# Side-chain swaps in a minibinder against a STY1053 family phage-associated protein

The target is a STY1053 family phage-associated protein from Enterobacteriaceae, with the sequence: MKYLVTTGAVLRFTDGSQVELIPGVHSFDKHVTEHWAFGAHARAIDEDELKQSQDDEDLALKVSGLETMITGLQQQLADKDTTITEQSTMITGLQQQLDELTEKLTAQETGNGKKQSPANK

The starting design is a helical minibinder of 68 residues: SMWYRREYRRLARMLYRNRDVMTDRMRRGWREIAVQFRQAGDDPARLRGVVEDARLLLSLVLARRRAQ

Backbone model:
Amino acid sequence: MKYLVTTGAVLRFTDGSQVELIPGVHSFDKHVTEHWAFGAHARAIDEDELKQSQDDEDLALKVSGLETMITGLQQQLADKDTTITEQSTMITGLQQQLDELTEKLTAQETGNGKKQSPANK
Amino acid sequence: SMWYRREYRRLARMLYRNRDVMTDRMRRGWREIAVQFRQAGDDPARLRGVVEDARLLLSLVLARRRAQ
Repeated sequence: MKYLVTTGAVLRFTDGSQVELIPGVHSFDKHVTEHWAFGAHARAIDEDELKQSQDDEDLALKVSGLETMITGLQQQLADKDTTITEQSTMITGLQQQLDELTEKLTAQETGNGKKQSPANK
Repeated sequence: SMWYRREYRRLARMLYRNRDVMTDRMRRGWREIAVQFRQAGDDPARLRGVVEDARLLLSLVLARRRAQ
């Protein structure tokens, strides 16, 4: 059974292993297709339906065109995933900075009684 | 790591509120995410993966609710 992966993803299993779904047409082991998130990123392709869709002389052109399109989409999605990863790292760093500043403000307010300077006491 | 823990707890509350429309596959997914959350401890990379998976699951649950 072949599947069309429409969205790049990482499937995380409870044993700590991971399987990466790369956009395109692939075959997968049963344990991958049974993952709870698999259907959100992929759909089954019936090879007999592909053969039956058009005149036989047009099939090779359609497959070649679709493979080219899939390859281009795969590259685009890989680039976007890289960007998302970089942005996520930046967000984590900014969140850590916010937590540190919040702790400093809380410590400063605790040391001064309120949120103000010592002059308010 | 503290932000990811807080975000997962928020997502878990939303999942709980929508548990009535979960399929068996979605319920299994949530159990597996919960195991991974406990295994992650304070590891930010593993917690990020848990949050990503919980967000995806919630989006699927909410999409199912809209379709009903």

The site on the target comprises strand residues V10, R12 and F13, loop residues T14, H35, W36 and A37, and helical residues E34, A40 and H41. The binder faces it with its second and third helices. All structures and all effects on binding described here are computed rather than measured.

Each mutant is made from, and compared with, the working design, meaning the best design so far. Initially this is the starting design. All swaps are in the binder.

## 1. R28F and E52A

With R28F and E52A, predicted binding moves sharply downward. In the working design, R28 on helix 2 hydrogen-bonds to the backbone of target E34, and E52 on helix 3 forms a salt bridge with target R12. Neither nonpolar replacement can supply those interactions, and the mutant has no reliable placement on the target. Either loss could be responsible, and both swaps are discarded.

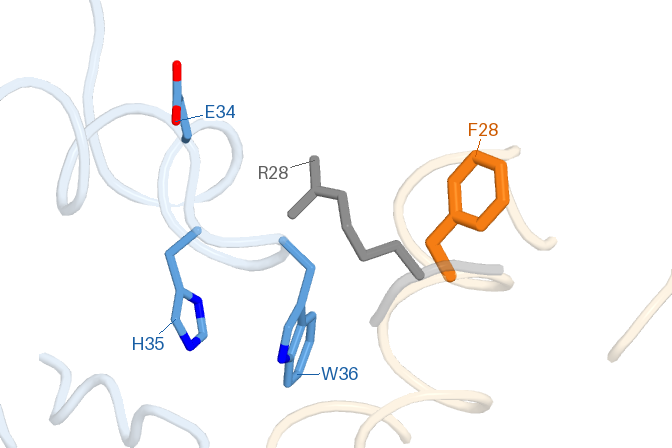
The R28F swap beside target E34, H35 and W36, with the old side chain in gray, the new one in orange and target residues in blue. Dashes in these pictures mark polar contacts in a single prediction; only those that persist from model to model count as bonds in the text.

## 2. R25L

Predicted binding with R25L improves. R25, on helix 2, hydrogen-bonds to the backbone of target T33, E34 and H35 and rests against target E34 and W36. Leucine keeps only the contact with W36. A compact hydrophobic group beside the indole ring may be worth more than hydrogen bonds that require a flexible, charged side chain to shed water and hold still. This mutant becomes the working design.

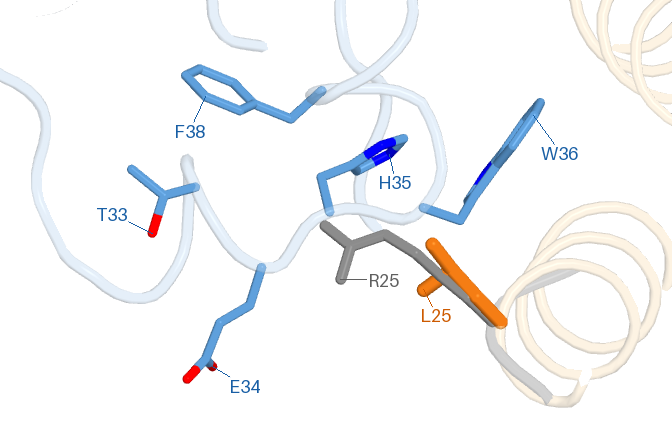
The R25L swap with target T33, E34, H35, W36 and F38.

## 3. R28V and L60W

Predicted affinity after R28V and L60W stands far below that of the working design. Valine cannot reproduce the hydrogen bond from R28 to the backbone of target E34. On helix 3, L60 lies against target A40, where tryptophan may be too bulky. No dependable complex emerges, and the two effects cannot be separated.

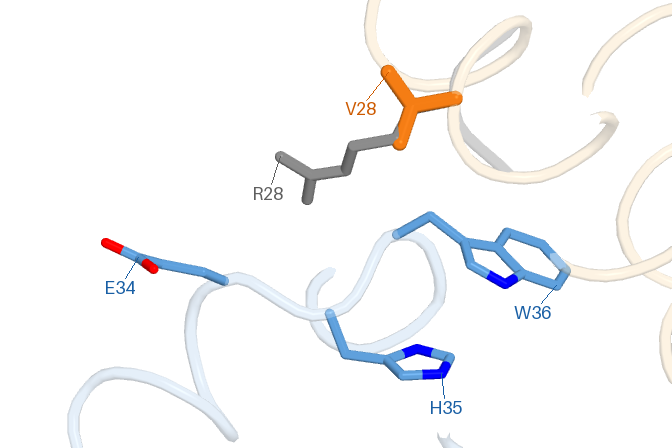
R28V laid onto the working design's pose, near target E34, H35 and W36.

## 4. I33L and L56N

The pair I33L and L56N greatly impairs modelled binding. I33 on helix 2 and L56 on helix 3 both contact target W36, whereas the mutant's position on the target is uncertain. One swap changes the branching of a hydrophobic side chain and the other introduces a polar amide, so either could disturb the nonpolar surface that receives the indole.

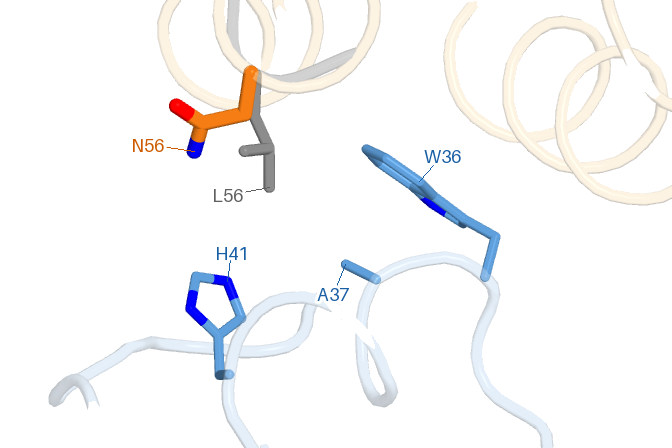
L56N superimposed on the working design's pose, with target W36, A37 and H41.

## 5. Q36T

The Q36T mutant looks about even with the working design in predicted binding. Binder Q36, on helix 2, lies against target R12 and hydrogen-bonds to its backbone. The shorter threonine only grazes target T14, and the hydrogen bond from binder Q39 to the T14 backbone also disappears. These polar contacts may therefore contribute little on balance. The swap is not carried forward.

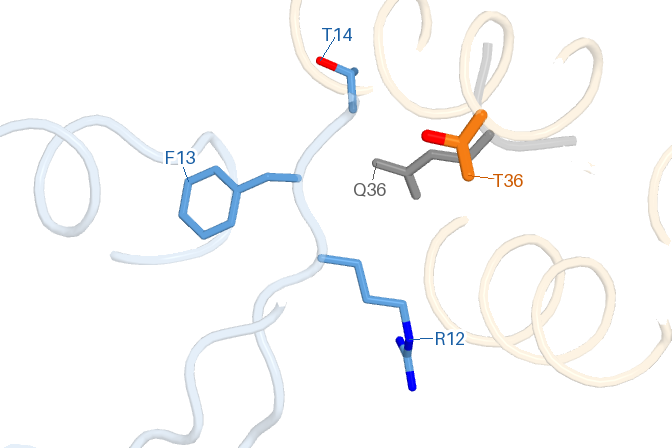
The Q36T swap with target R12, F13 and T14.

## 6. L25R and L57A

For L25R with L57A, the direction of predicted binding is steeply downward. L25 and the helix 3 residue L57 both touch target W36, and without them no clear binding arrangement is found. Restoring arginine undoes the earlier gain, but the starting design docks with that residue. This suggests that trimming L57 to a methyl group accounts for some of the damage.

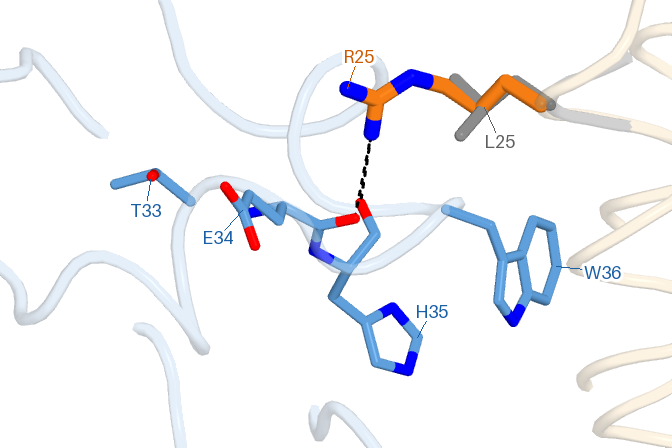
The L25R swap with target T33, E34, H35 and W36.

## 7. G41E and L60I

Computed binding with G41E and L60I worsens. Binder position 41 sits in a loop and makes no consistent target contact as either residue. At position 60, leucine's packing against target A40 gives way to glancing contacts with target W36 and A40. The β-branched isoleucine may fit less closely, although losing a flexible loop glycine could also matter.

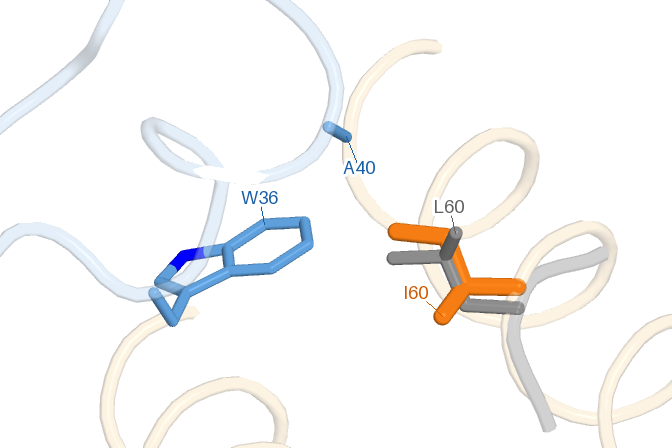
The L60I swap with target W36 and A40.

## 8. D53W

Affinity after D53W is predicted to fall far below that of the working design. D53, on helix 3, links two features of the target, forming a salt bridge with R12 while touching W36. The mutant cannot be placed with confidence. Tryptophan removes the negative charge and adds a large ring, so lost attraction and crowding are both plausible causes.

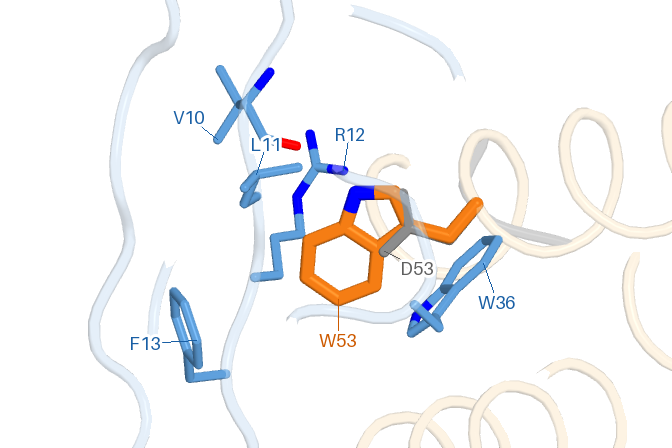
D53W laid onto the working design's pose, among target V10, L11, R12, F13 and W36.

## 9. L57I

L57I deserves attention because it severely impairs predicted binding. L57 packs against target W36, but its isomer yields no trustworthy complex. Size and hydrophobicity hardly change, which points to shape: branching nearer the backbone may spoil the fit to the indole or the packing of the helix. This agrees with the decline of the mutant containing L57A.

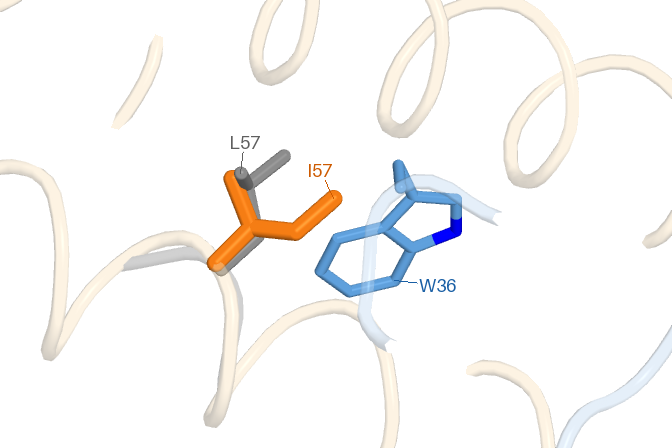
L57I superimposed on the working design's pose, beside target W36.

## 10. Q39E and E52N

The mutant with Q39E and E52N looks like a large step backward in the predictions. Q39, on helix 2, hydrogen-bonds to the backbone of target T14, and E52 pairs with target R12. Glutamate lacks glutamine's hydrogen-bond donor, and asparagine lacks the charge for a salt bridge. The binding mode becomes uncertain, as it does in the other mutant so far to lose E52.

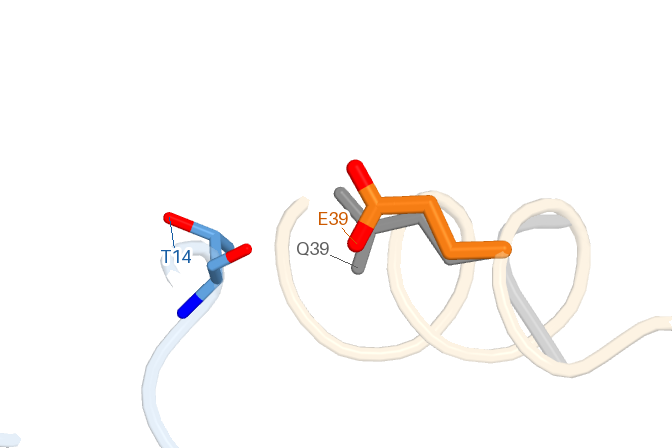
Q39E laid onto the working design's pose, beside target T14.

## 11. L25R and Q36R

L25R and Q36R together produce no clear shift in predicted binding. R25 keeps the contact with target W36 and regains hydrogen bonds to the backbone of target E34 and H35. Binder R36 rests against target R12 and T14, but loses glutamine's backbone hydrogen bond and brings a positive charge close to R12. The contacts do not explain why this combination is tolerated. The working design retains L25 and Q36.

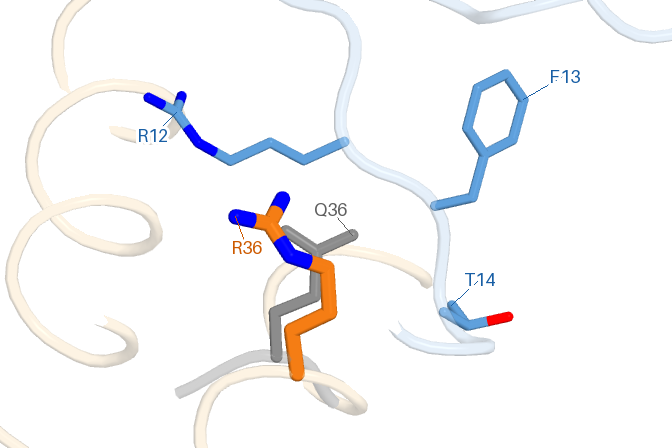
The Q36R swap with target R12, F13 and T14.

## 12. L25Y and V35M

Modelled binding with L25Y and V35M worsens greatly. On helix 2, L25 meets target W36 and V35 meets target T14. Both replacements are larger, and the mutant has no well-defined place on the target. One or both positions may lack room for the added bulk.

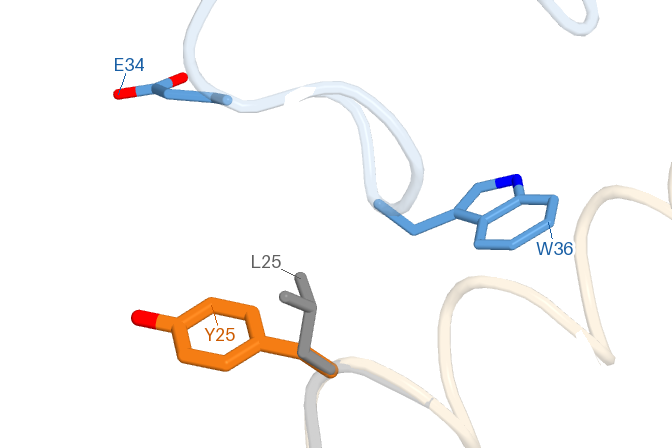
L25Y superimposed on the working design's pose, near target E34 and W36.

## 13. E32L and G49D

Expected affinity after E32L and G49D stands far below that of the working design. E32, on helix 2, lies against target T14, while G49, on helix 3, just brushes target R12. Aspartate could in principle attract that arginine, yet no reliable complex results. There may be no space for a side chain at position 49, or position 32 may need its carboxylate.

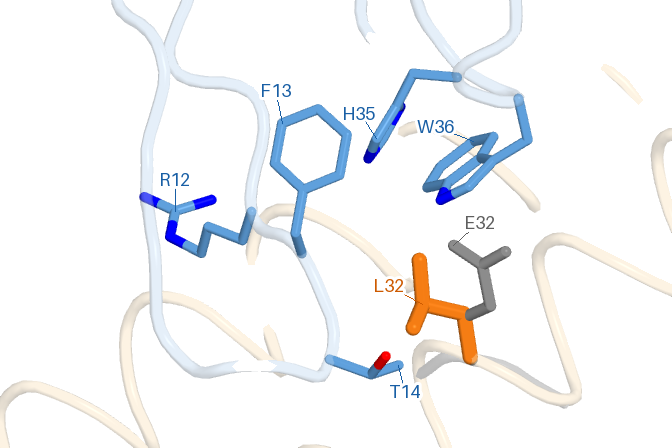
E32L laid onto the working design's pose, with target R12, F13, T14, H35 and W36.

## 14. E52I and L60E

The combination of E52I and L60E strongly impairs computed binding. The first swap removes a salt-bridge partner of target R12, and the second puts a charge where leucine covers the methyl group of target A40. The mutant's docking is unresolved. Each new side chain appears chemically mismatched to its partner, though their shares of the loss are unknown.

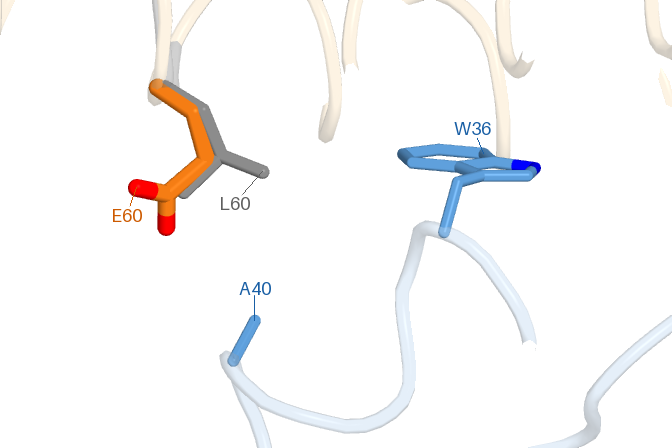
L60E superimposed on the working design's pose, near target W36 and A40.

## 15. E52V

The E52V mutant looks like a major setback for predicted binding. Valine cannot form the salt bridge to target R12, and no convincing bound arrangement remains. Here a change at position 52 is sufficient by itself. Valine also suits helices poorly, but loss of the charge is the simplest explanation that covers the double mutants with alanine, asparagine and isoleucine as well.

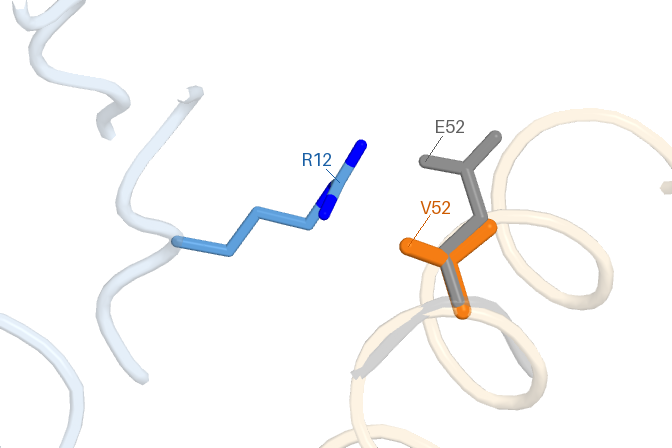
The E52V swap with target R12.

## 16. E32R

With E32R, predicted binding again heads sharply downward. E32 contacts target T14 without forming a salt bridge, yet the arginine mutant cannot be reliably positioned. The T14 contact alone does not explain this sensitivity. Since the mutant containing E32L also fares badly, a negative charge may be useful in the neighbourhood of target R12.

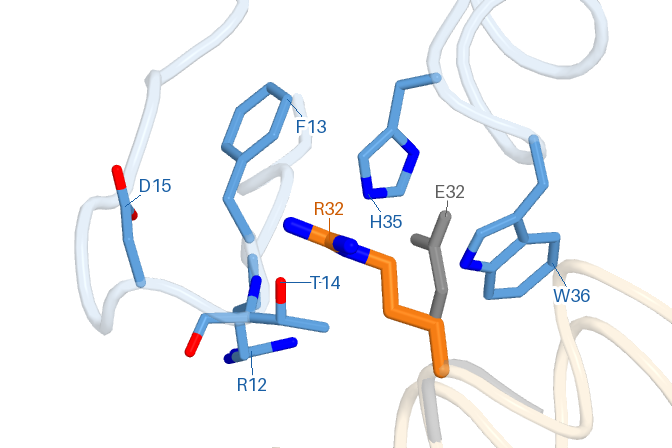
E32R laid onto the working design's pose, with target R12, F13, T14, D15, H35 and W36.

## 17. Y4L and Q36L

Predicted binding with Y4L and Q36L improves greatly. Binder position 4, on helix 1, has no persistent target contact before or after. At binder position 36, leucine gives up the hydrogen bond to the backbone of target R12 but still lies against that residue.

Leucine favors helices and may cover the aliphatic part of R12 better than glutamine, threonine or arginine. Y4L could nevertheless contribute through the binder's own fold, so the gain belongs to the pair. Both swaps are carried forward.

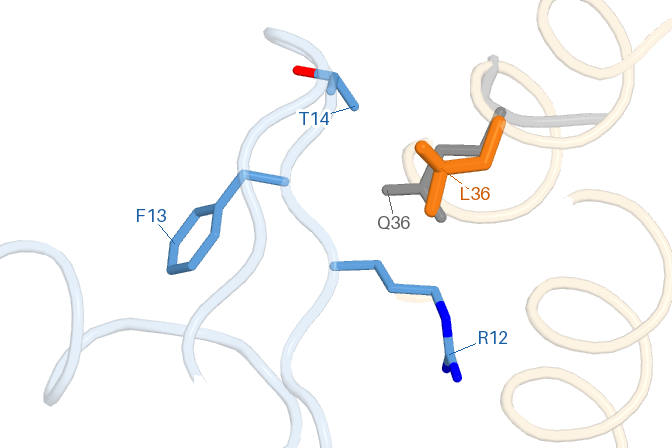
The Q36L swap with target R12, F13 and T14.

## The final design and what the target wants

The best design overall carries Y4L, R25L and Q36L. It is predicted to bind far better than the starting design, and its interface is modelled with confidence. Its sequence is: SMWLRREYRRLARMLYRNRDVMTDLMRRGWREIAVLFRQAGDDPARLRGVVEDARLLLSLVLARRRAQ

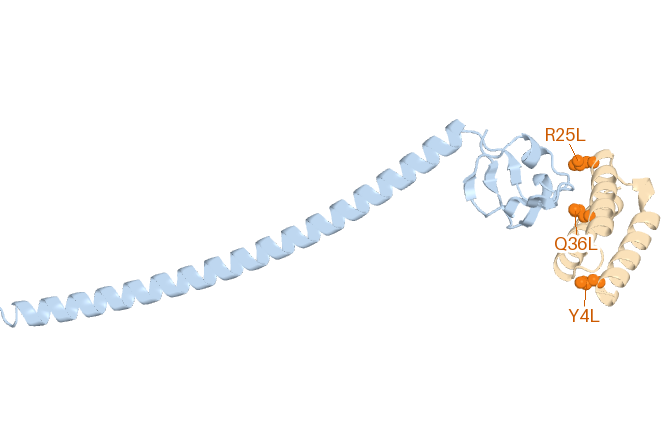
The final complex, with the target in pale blue, the binder in pale orange and the side chains changed by Y4L, R25L and Q36L as orange spheres.

The predictions favor a binder organized around two target residues, W36 and R12. Against target W36, they favor aliphatic side chains, supplied by binder L25, I33, L56 and L57, with L60 extending the patch to target A40. Single swaps support leucine over arginine at position 25 and over isoleucine at position 57. Evidence for the other three comes only from paired swaps.

Around target R12, the predictions favor negative charge together with nonpolar packing. Binder E52 and D53 form salt bridges, the backbone of G49 makes a hydrogen bond, and L36 lies alongside the arginine. Binder E32 and V35 cover target T14, with glutamate preferred among the residues tried at position 32. Binder R28 and Q39 hydrogen-bond to the target backbone, although neither is tested alone.

The changes to avoid, on these predictions, are removing the acids at binder positions 32, 52 and 53, reshaping L57 and, less certainly, putting polar or bulky aromatic side chains into the aliphatic patch. Hydrogen bonds need not be preserved for their own sake, since both steps that improve predicted binding replace a hydrogen-bonding side chain with leucine.